Student: The target is a SWIM-type domain-containing protein from Sulfolobaceae: MSSNQTNRLLLKARRVVKEGRFVSLTLNDALFRIFIYIGRNNDYILNLNFCSCSFYIFNVVLRGKYDFCYHVLGLKYALEKDQITKIELYADDFKEILTEIYAYGKSLKLRRILNKVES

The starting binder is a nanobody, numbered sequentially along its chain: EVQLVESGGGLVQPGRSLTLSCAASGFSFSSNPAGWYRQAPGKQRELVAAISSGSTIYADSVKGRFTISRDNAKNSIYLQMNSLRPEDTALYYCAKLATVTLNGKIKLVVLYWGQGTQVTVSS

This is the structural model for those sequences.
Amino acid sequence: MSSNQTNRLLLKARRVVKEGRFVSLTLNDALFRIFIYIGRNNDYILNLNFCSCSFYIFNVVLRGKYDFCYHVLGLKYALEKDQITKIELYADDFKEILTEIYAYGKSLKLRRILNKVES
Amino acid sequence: EVQLVESGGGLVQPGRSLTLSCAASGFSFSSNPAGWYRQAPGKQRELVAAISSGSTIYADSVKGRFTISRDNAKNSIYLQMNSLRPEDTALYYCAKLATVTLNGKIKLVVLYWGQGTQVTVSS
């Protein structure tokens, strides 16, 4: 990755952290959590080493042109600054959100919860 | 499908007691935070009491007079309301909750509302 590519990803990552797009879902009966990036039209499941977005799959995993996507960089910054919305759920609600992301690319249930937090 | 059905509302005189009940289907109160909210005419809904696996929370205005409880066998929560006052007059709602933490502050978010039961306290 060139320094210009790195700088562009870093700038975008900092912007999306300020937009509050990072969520952690914790399953309350287990020490299990996942991170989700709230995109405009899609939600992405991610950690510091992986993202479900097409940029990561195509440009990092398949082609090897990039070391990461800006979502992964953004997650790193969000964790360092404690700028993550943390939601604790039980199994039924946790499963519903994951099912919606898998089936439809985004979770309306998750977005309804987030809208209520901001109001 | 999640459903919350409140009952037990009515007209009572000041100083008397009333017990509200909420039966749930589609989820278990033993595994989920839940609570009671109320809305007086022209006012916003406010938290009255909440219960989770290890704790209860009460609004300052009802502390010492109201008690939230849970019966896991009946999948129900209750609100025992003692020493009722005219200002307790409101539509009372049962709610299924989630806990959200942002910037070190904990917020309760309502996932589902019941239809409400009216409590009127007047002479």
């Amino acid at each position: 990755m060139s320094s210009n590519q790195t700088n562009r990803l870093l700038l975008k990552a900092r912007r999306v952290v300020k937009e509050g797009r990072f969520v952690s879902l914790t399953l309350n009966d287990a020490l299990f959590r996942i991170f989700i990036y709230i995109g405009r039209n899609n939600d992405y499941i991610l950690n510091l080493n992986f993202c479900s977005c097409s940029f990561y799959i195509f440009n990092v995993v398949l082609r090897g042109k990039y070391d990461f996507c800006y979502h992964v960089l953004g997650l790193k910054y969000a964790l360092e600054k404690d700028q993550i919305t943390k939601i604790e759920l039980y199994a039924d609600d946790f499963k519903e959100i994951l099912t919606e992301i898998y089936a439809y690319g985004k979770s309306l249930k998750l977005r309804r919860i987030l809208n209520k937090v901001e109001s | 499908e999640v459903q919350l059905v409140e009952s037990g509302g009515g007209l009572v005189q000041p100083g008397r007691s009333l017990t509200l009940s909420c039966a749930a289907s589609g989820f278990s109160f033993s595994s989920n935070p839940a609570g009671w909210y109320r809305q007086a005419p022209g006012k916003q809904r406010e938290l009255v009491a909440a219960i989770s696996s290890g704790s209860t929370i009460y609004a300052d205005s009802v502390k010492g007079r109201f008690t939230i409880s849970r019966d896991n066998a009946k999948n129900s929560i209750y609100l025992q309301m003692n020493s009722l006052r005219p200002e307790d007059t409101a539509l009372y709602y049962c709610a299924k909750l989630a806990t959200v933490t942002l910037n070190g502050k904990i917020k309760l978010v309502v996932l589902y509302w019941g239809q409400g039961t009216q409590v009127t306290v007047s002479s």

Tutor: The structures and binding effects we discuss are all computed predictions, not measurements.

Student: Suppose we introduce A98V into the binder. What happens to binding?

Tutor: Predicted binding increases, and this candidate becomes the running best. In the binder's CDR3 loop, A98 only grazes the target's E88 and L89. Valine reaches I113 on a target helix, so its extra carbons probably fill a hydrophobic gap. Binder K107 also gains a hydrogen bond to the backbone of target S119.

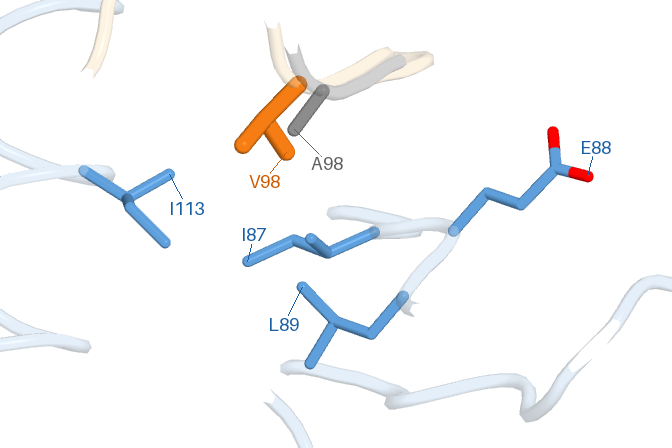
A98V is shown near target I87, E88, L89 and I113, with the old side chain gray, the new one orange and target residues blue. Throughout, dashed lines are the polar contacts of just the one model drawn; the text counts only contacts that most of the models share.

Student: Does T101R+L102V bind more tightly than the running best?

Tutor: No, modelled binding is essentially unchanged, so neither swap is kept. CDR3 position 101 bonds to target K86 backbone to backbone, which arginine preserves while adding some packing there. At binder position 102, valine rests against target T85 as leucine does. The main contacts survive, which may explain the tie.

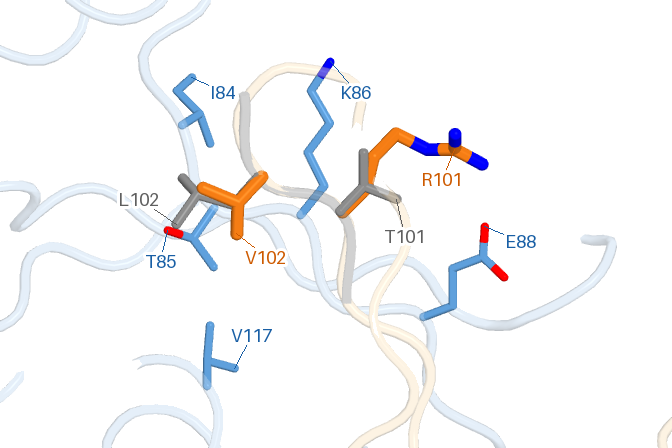
T101R+L102V is shown with target I84, T85, K86, E88 and V117.

Student: If we swap in G26D+V109D, does the binder hold on any differently?

Tutor: Yes, it is predicted to lose much of its hold, and the running best stands. Binder G26, in CDR1, hardly meets target D92, while V109, in CDR3, lies against target K116 and V117. The candidate has no reliable bound structure, so its contacts are unknown. Burying a charge in place of V109 could be costly, but the swaps cannot be separated.

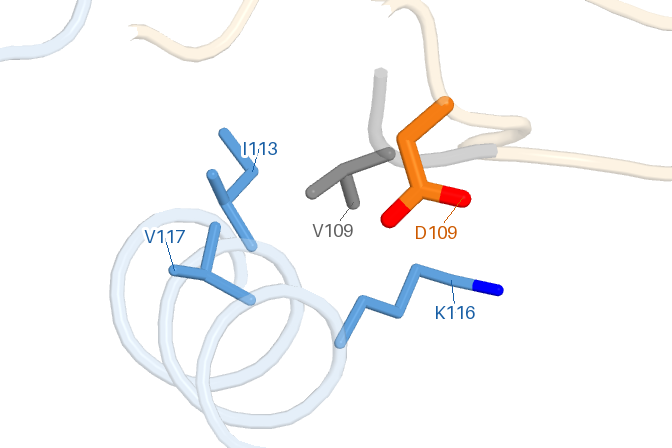
V109D is shown with target I113, K116 and V117.

Student: What happens to binding with S31E+L102R?

Tutor: It is predicted to increase, and both swaps join the running best. CDR1 position 31 leans on target Y90 as either serine or glutamate. At binder position 102, leucine packs against target T85, whereas the longer arginine reaches target V117. That reach may help, though either swap could be responsible.

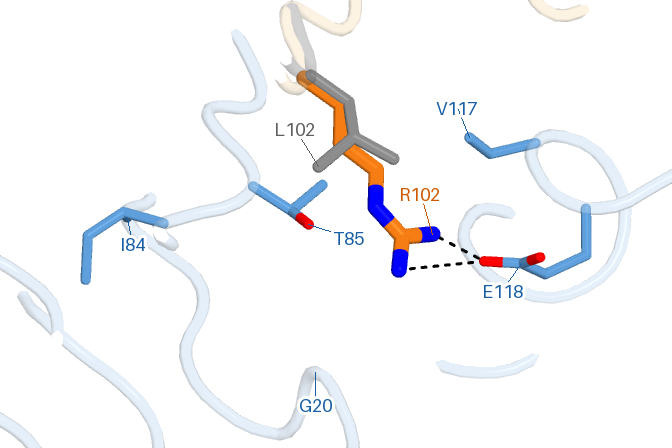
L102R is shown near target I84, T85, V117 and E118.

Student: Does K107Q bind more tightly than that?

Tutor: Yes, it is expected to bind more tightly, so it is carried forward. In CDR3, K107 touches target V117 and hydrogen bonds to the backbone of V117 and S119. Glutamine instead packs against target E118 and bonds to its backbone. A shorter, neutral amide seems to suit the target's tail better.

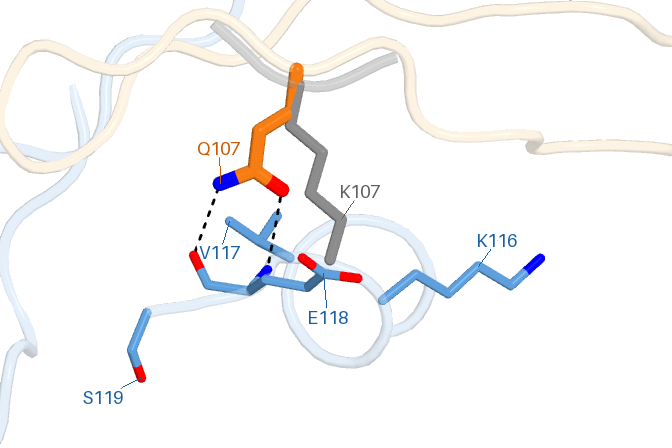
K107Q is shown with target K116, V117, E118 and S119.

Student: Does N32F+N103M change the binder's hold?

Tutor: Yes, the predicted hold weakens, and both swaps are dropped. In CDR1, N32 lightly brushes target Y90 and D93, while phenylalanine settles against Y90. CDR3 position 103 stays peripheral, moving from target Q83 and S119 toward D82 and Q83. Binder E31 and Y112 gain hydrogen bonds, but R102 loses packing that it has with target T85 in the running best. New contacts evidently need not add up to a gain.

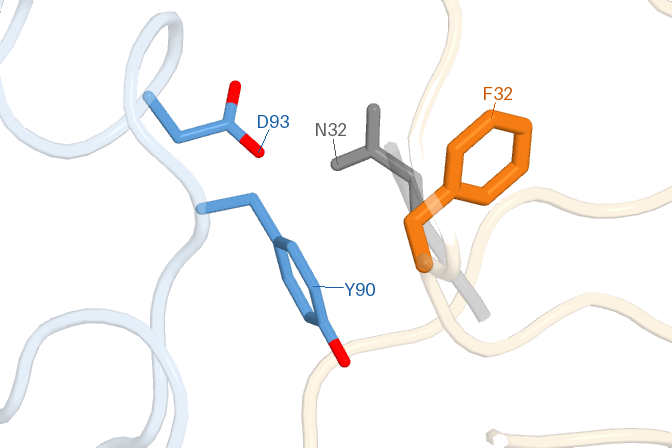
N32F is shown with target Y90 and D93.

Student: Suppose we introduce V100I+Y112F. What happens?

Tutor: Computed binding decreases, so the running best stays. Both swaps are in CDR3. Position 100 sits against target I87 and V117 either way, while phenylalanine loses Y112's faint contact with target K109 and R112. Isoleucine may crowd a snug site, or the tyrosine hydroxyl may matter.

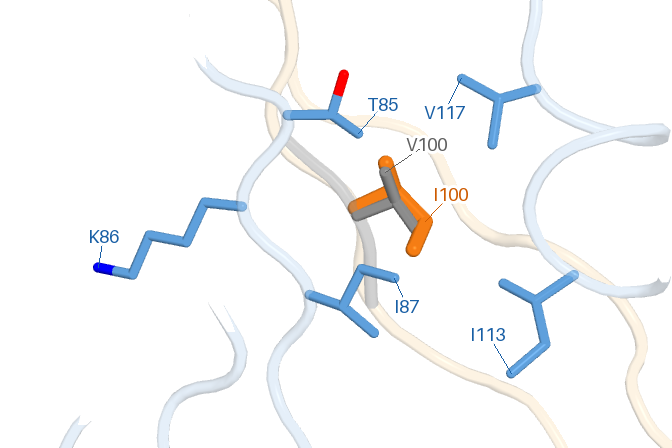
V100I is shown near target I87, I113 and V117.

Student: Is S53T a tighter binder than the running best?

Tutor: No, predicted binding is about the same, and serine stays. This CDR2 position only skims target Y90 with either residue, so the added methyl group apparently finds little to do.

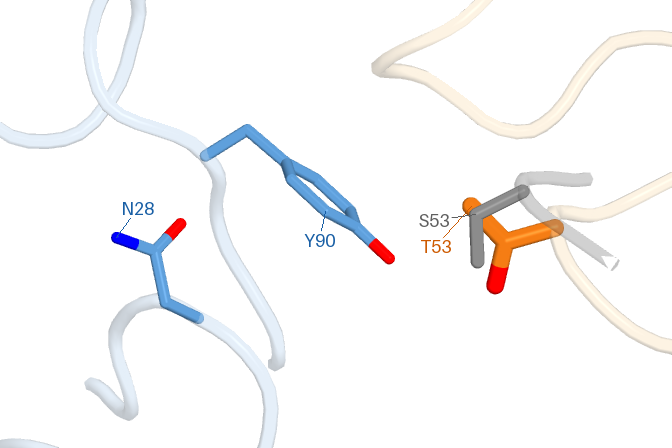
S53T is shown with target N28 and Y90.

Student: With N103G+Q107R, does the binder hold on differently?

Tutor: Yes, its modelled grip loosens, and we keep neither. Glycine gives up binder N103's light contact with target Q83 and S119. Binder R107 shifts its packing and hydrogen bond from target E118 to V117, while binder R102 loses its packing there. The arginines may compete for that spot, although glycine could also slacken the loop. New contacts from binder V98 to target L89 and binder Y112 to target K109 do not compensate.

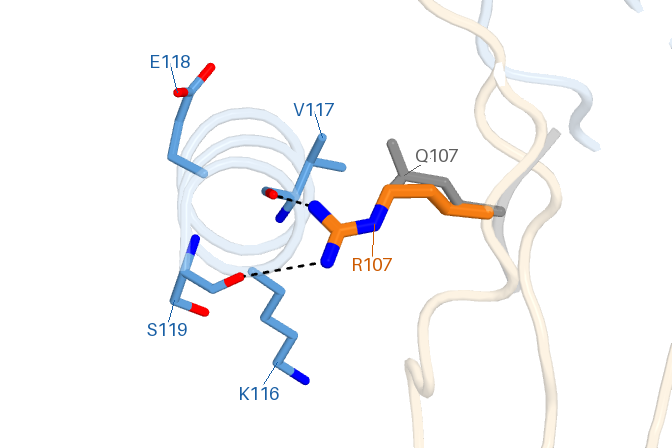
Q107R is shown with target K116, V117, E118 and S119.

Student: What does introducing F29V+G54R do to binding?

Tutor: Binding increases in the prediction, making this the running best. CDR1 position 29 has no lasting target contact before or after. Neither does G54 in CDR2, but arginine there forms salt bridges with the target's acidic D29 and E88. That charge pairing is a tempting explanation, yet F29V could act indirectly by reshaping CDR1.

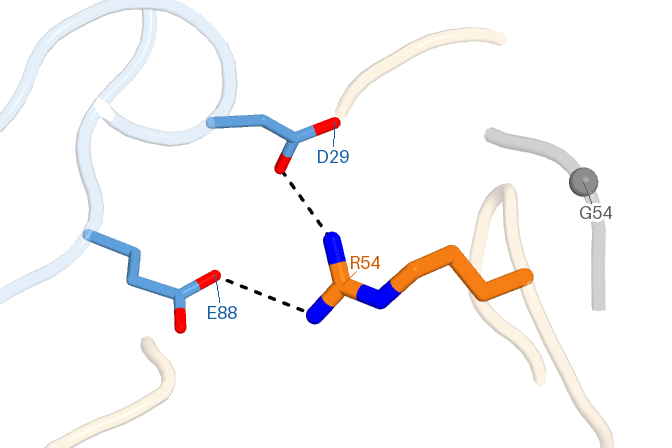
G54R is shown with target D29 and E88.

Student: Does R102N+Y112W bind more tightly?

Tutor: No, predicted binding is weaker, and the candidate is set aside. Binder R102 now lies along target T85, V117 and S119, hydrogen bonding to T85 and the V117 backbone. The shorter asparagine keeps only the T85 bond and V117 packing. Binder W112 finds no steady partner, and binder K96 ends up near the like-charged target K109. Lost reach and repulsion could both contribute.

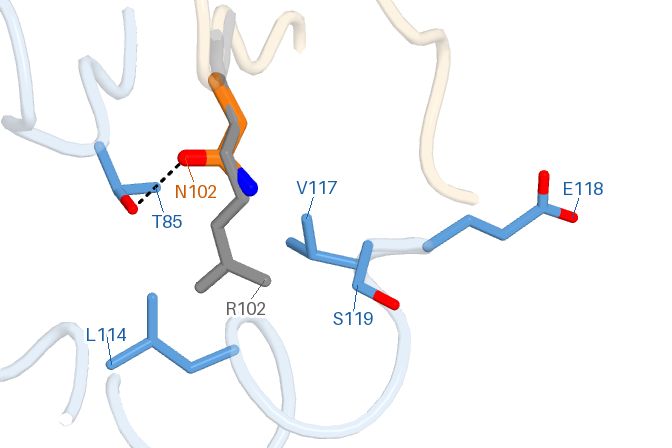
R102N is shown near target T85, V117, E118 and S119.

Student: If we swap in E31N+N32S, is the hold any different?

Tutor: Yes, it is expected to weaken, so the running best is unchanged. Binder E31 and N32 both rest on target Y90. N31 still does, but the smaller S32 scarcely reaches the ring. Binder R54 also loses its bridge to target D29, and binder T99 its packing with target E88, suggesting that the disturbance spreads beyond CDR1.

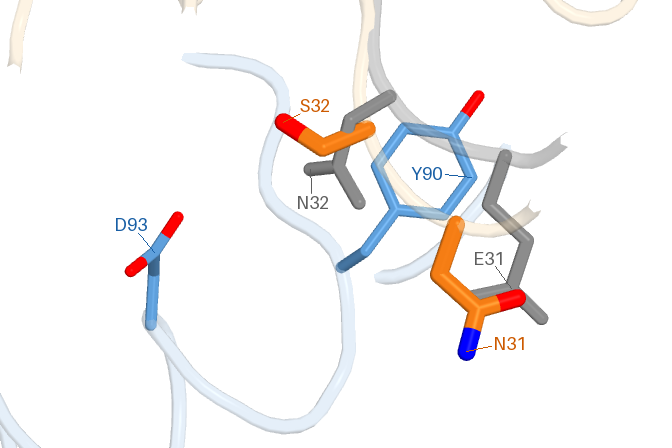
E31N+N32S is shown with target Y90 and D93.

Student: Suppose we introduce K96I. What happens to binding?

Tutor: Predicted binding falls sharply, so lysine stays. At the base of CDR3, K96 forms a salt bridge with target D93. Isoleucine has no charge and makes no stable target contact, and new packing between binder P33 and target Y90 does not rescue it. As a lone swap, this is good evidence that the bridge matters.

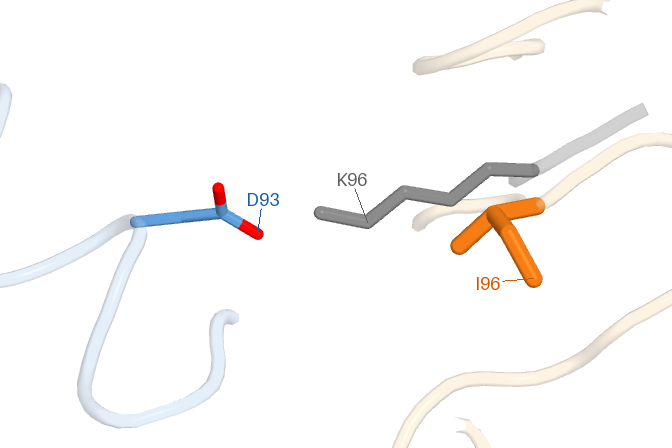
K96I is shown with target D93.

Student: Does E31K+V98P bind more tightly than the running best?

Tutor: No, it is computed to be far weaker and is discarded. Beforehand, binder E31 packs against target Y90, and V98 lightly touches target I87, E88, L89 and I113. Afterward, the binder cannot be placed with confidence. Proline might distort the neighboring backbone that pairs with the target's strand, but the charge reversal could also hurt.

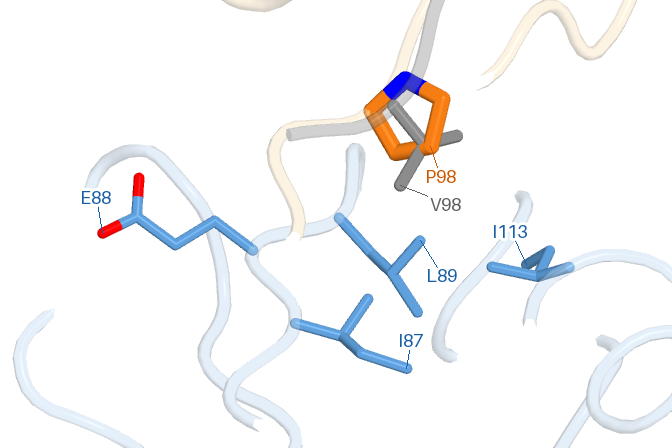
V98P is shown with target I87, E88, L89 and I113.

Student: Does swapping in Q107K alter the hold?

Tutor: Yes, the binder is predicted to lose hold, so glutamine remains. Lysine trades the contacts with target E118 for packing on V117 and bonds to the backbone of K116, V117 and S119. Binder R102 gains a salt bridge to target E118 but loses its V117 contacts. As with arginine, a long positive side chain at 107 seems to displace R102.

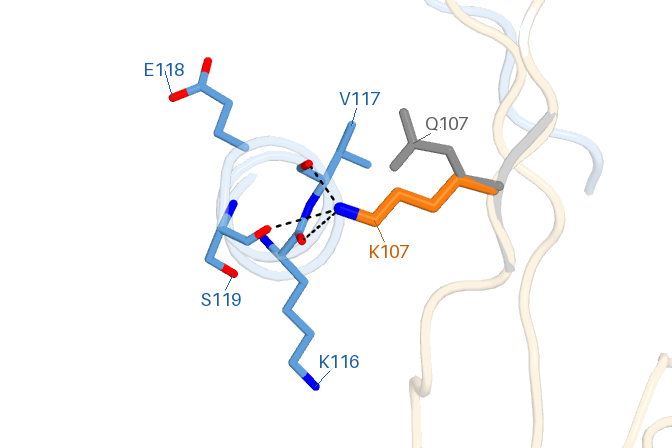
Q107K is shown with target K116, V117, E118 and S119.

Student: And what happens to binding with K96G?

Tutor: Modelled binding decreases, and the swap is not kept. The bridge to target D93 disappears again, as does binder R54's bridge to target D29. Binder Y112 picks up a hydrogen bond to D93, which may be why the loss is milder than with isoleucine.

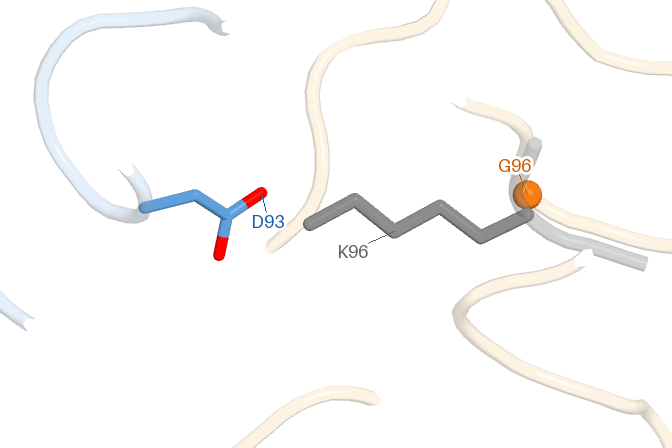
K96G is shown with target D93.

Student: Does Q107S+L111Q bind more tightly?

Tutor: No, it is expected to bind more weakly, so the running best stands. Serine at binder position 107 loses glutamine's contacts with target E118, probably for lack of reach. Farther along CDR3, Q111 exchanges leucine's hydrophobic contact with target I113 for a hydrogen bond to target D93. Binder R102 also loses its bond to the target V117 backbone. Binder V98 and V109 gain some packing, apparently too little, and either swap could account for the decline.

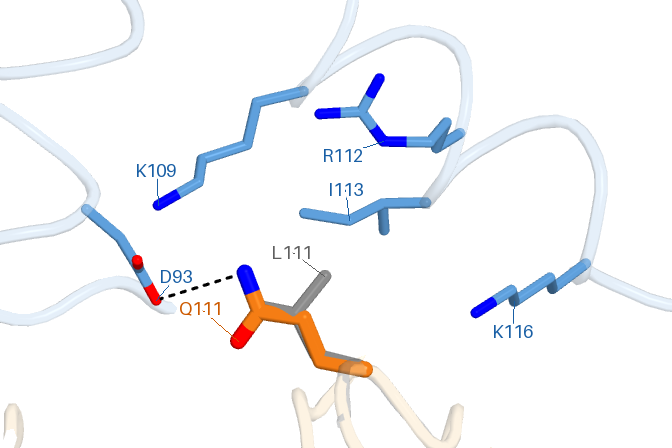
L111Q is shown near target D93, K109, I113 and K116.

Student: If we swap in R54K, does the binder hold on any differently?

Tutor: Not really; the predicted hold is about the same, and arginine stays. Yet lysine loses both salt bridges, to target D29 and E88, and finds no steady replacement. The contacts do not explain the tie. Perhaps a nearby positive charge suffices, or F29V contributes to the earlier gain.

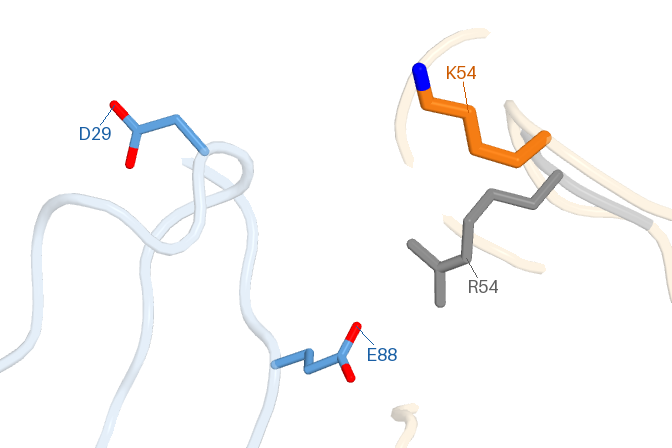
R54K is shown with target D29 and E88.

Student: Which design is best overall?

Tutor: The one carrying F29V+S31E+G54R+A98V+L102R+K107Q, with a confidently modelled interface and far better predicted binding than the start: EVQLVESGGGLVQPGRSLTLSCAASGFSVSENPAGWYRQAPGKQRELVAAISSRSTIYADSVKGRFTISRDNAKNSIYLQMNSLRPEDTALYYCAKLVTVTRNGKIQLVVLYWGQGTQVTVSS

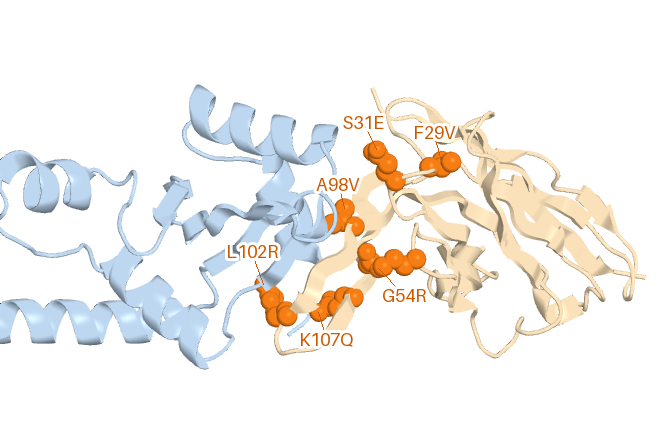
The whole final complex is shown with the target pale blue, the binder pale orange and side chains that differ from the start as orange spheres.

Student: So what does this target want from a binder?

Tutor: The predictions favor an interface carried by CDR3. Binder T99 and T101 pair backbones with the target strand at E88 and K86, and the backbone of binder V110 bonds to target K116. Hydrophobic side chains at binder positions 98, 100, 109 and 111 cover the patch around target I87, I113 and V117. The clearest polar preferences are lysine at 96, facing target D93, and glutamine at 107, facing target E118, which seems to leave room for a long arginine at 102.

Outside CDR3, they favor binder E31 and N32 against target Y90, and accept arginine or lysine at 54. They disfavor removing the charge at 96 or adding a positive one at 107. Aspartate at 109, proline at 98 and glutamine at 111 also look best avoided, though each appears only alongside another swap.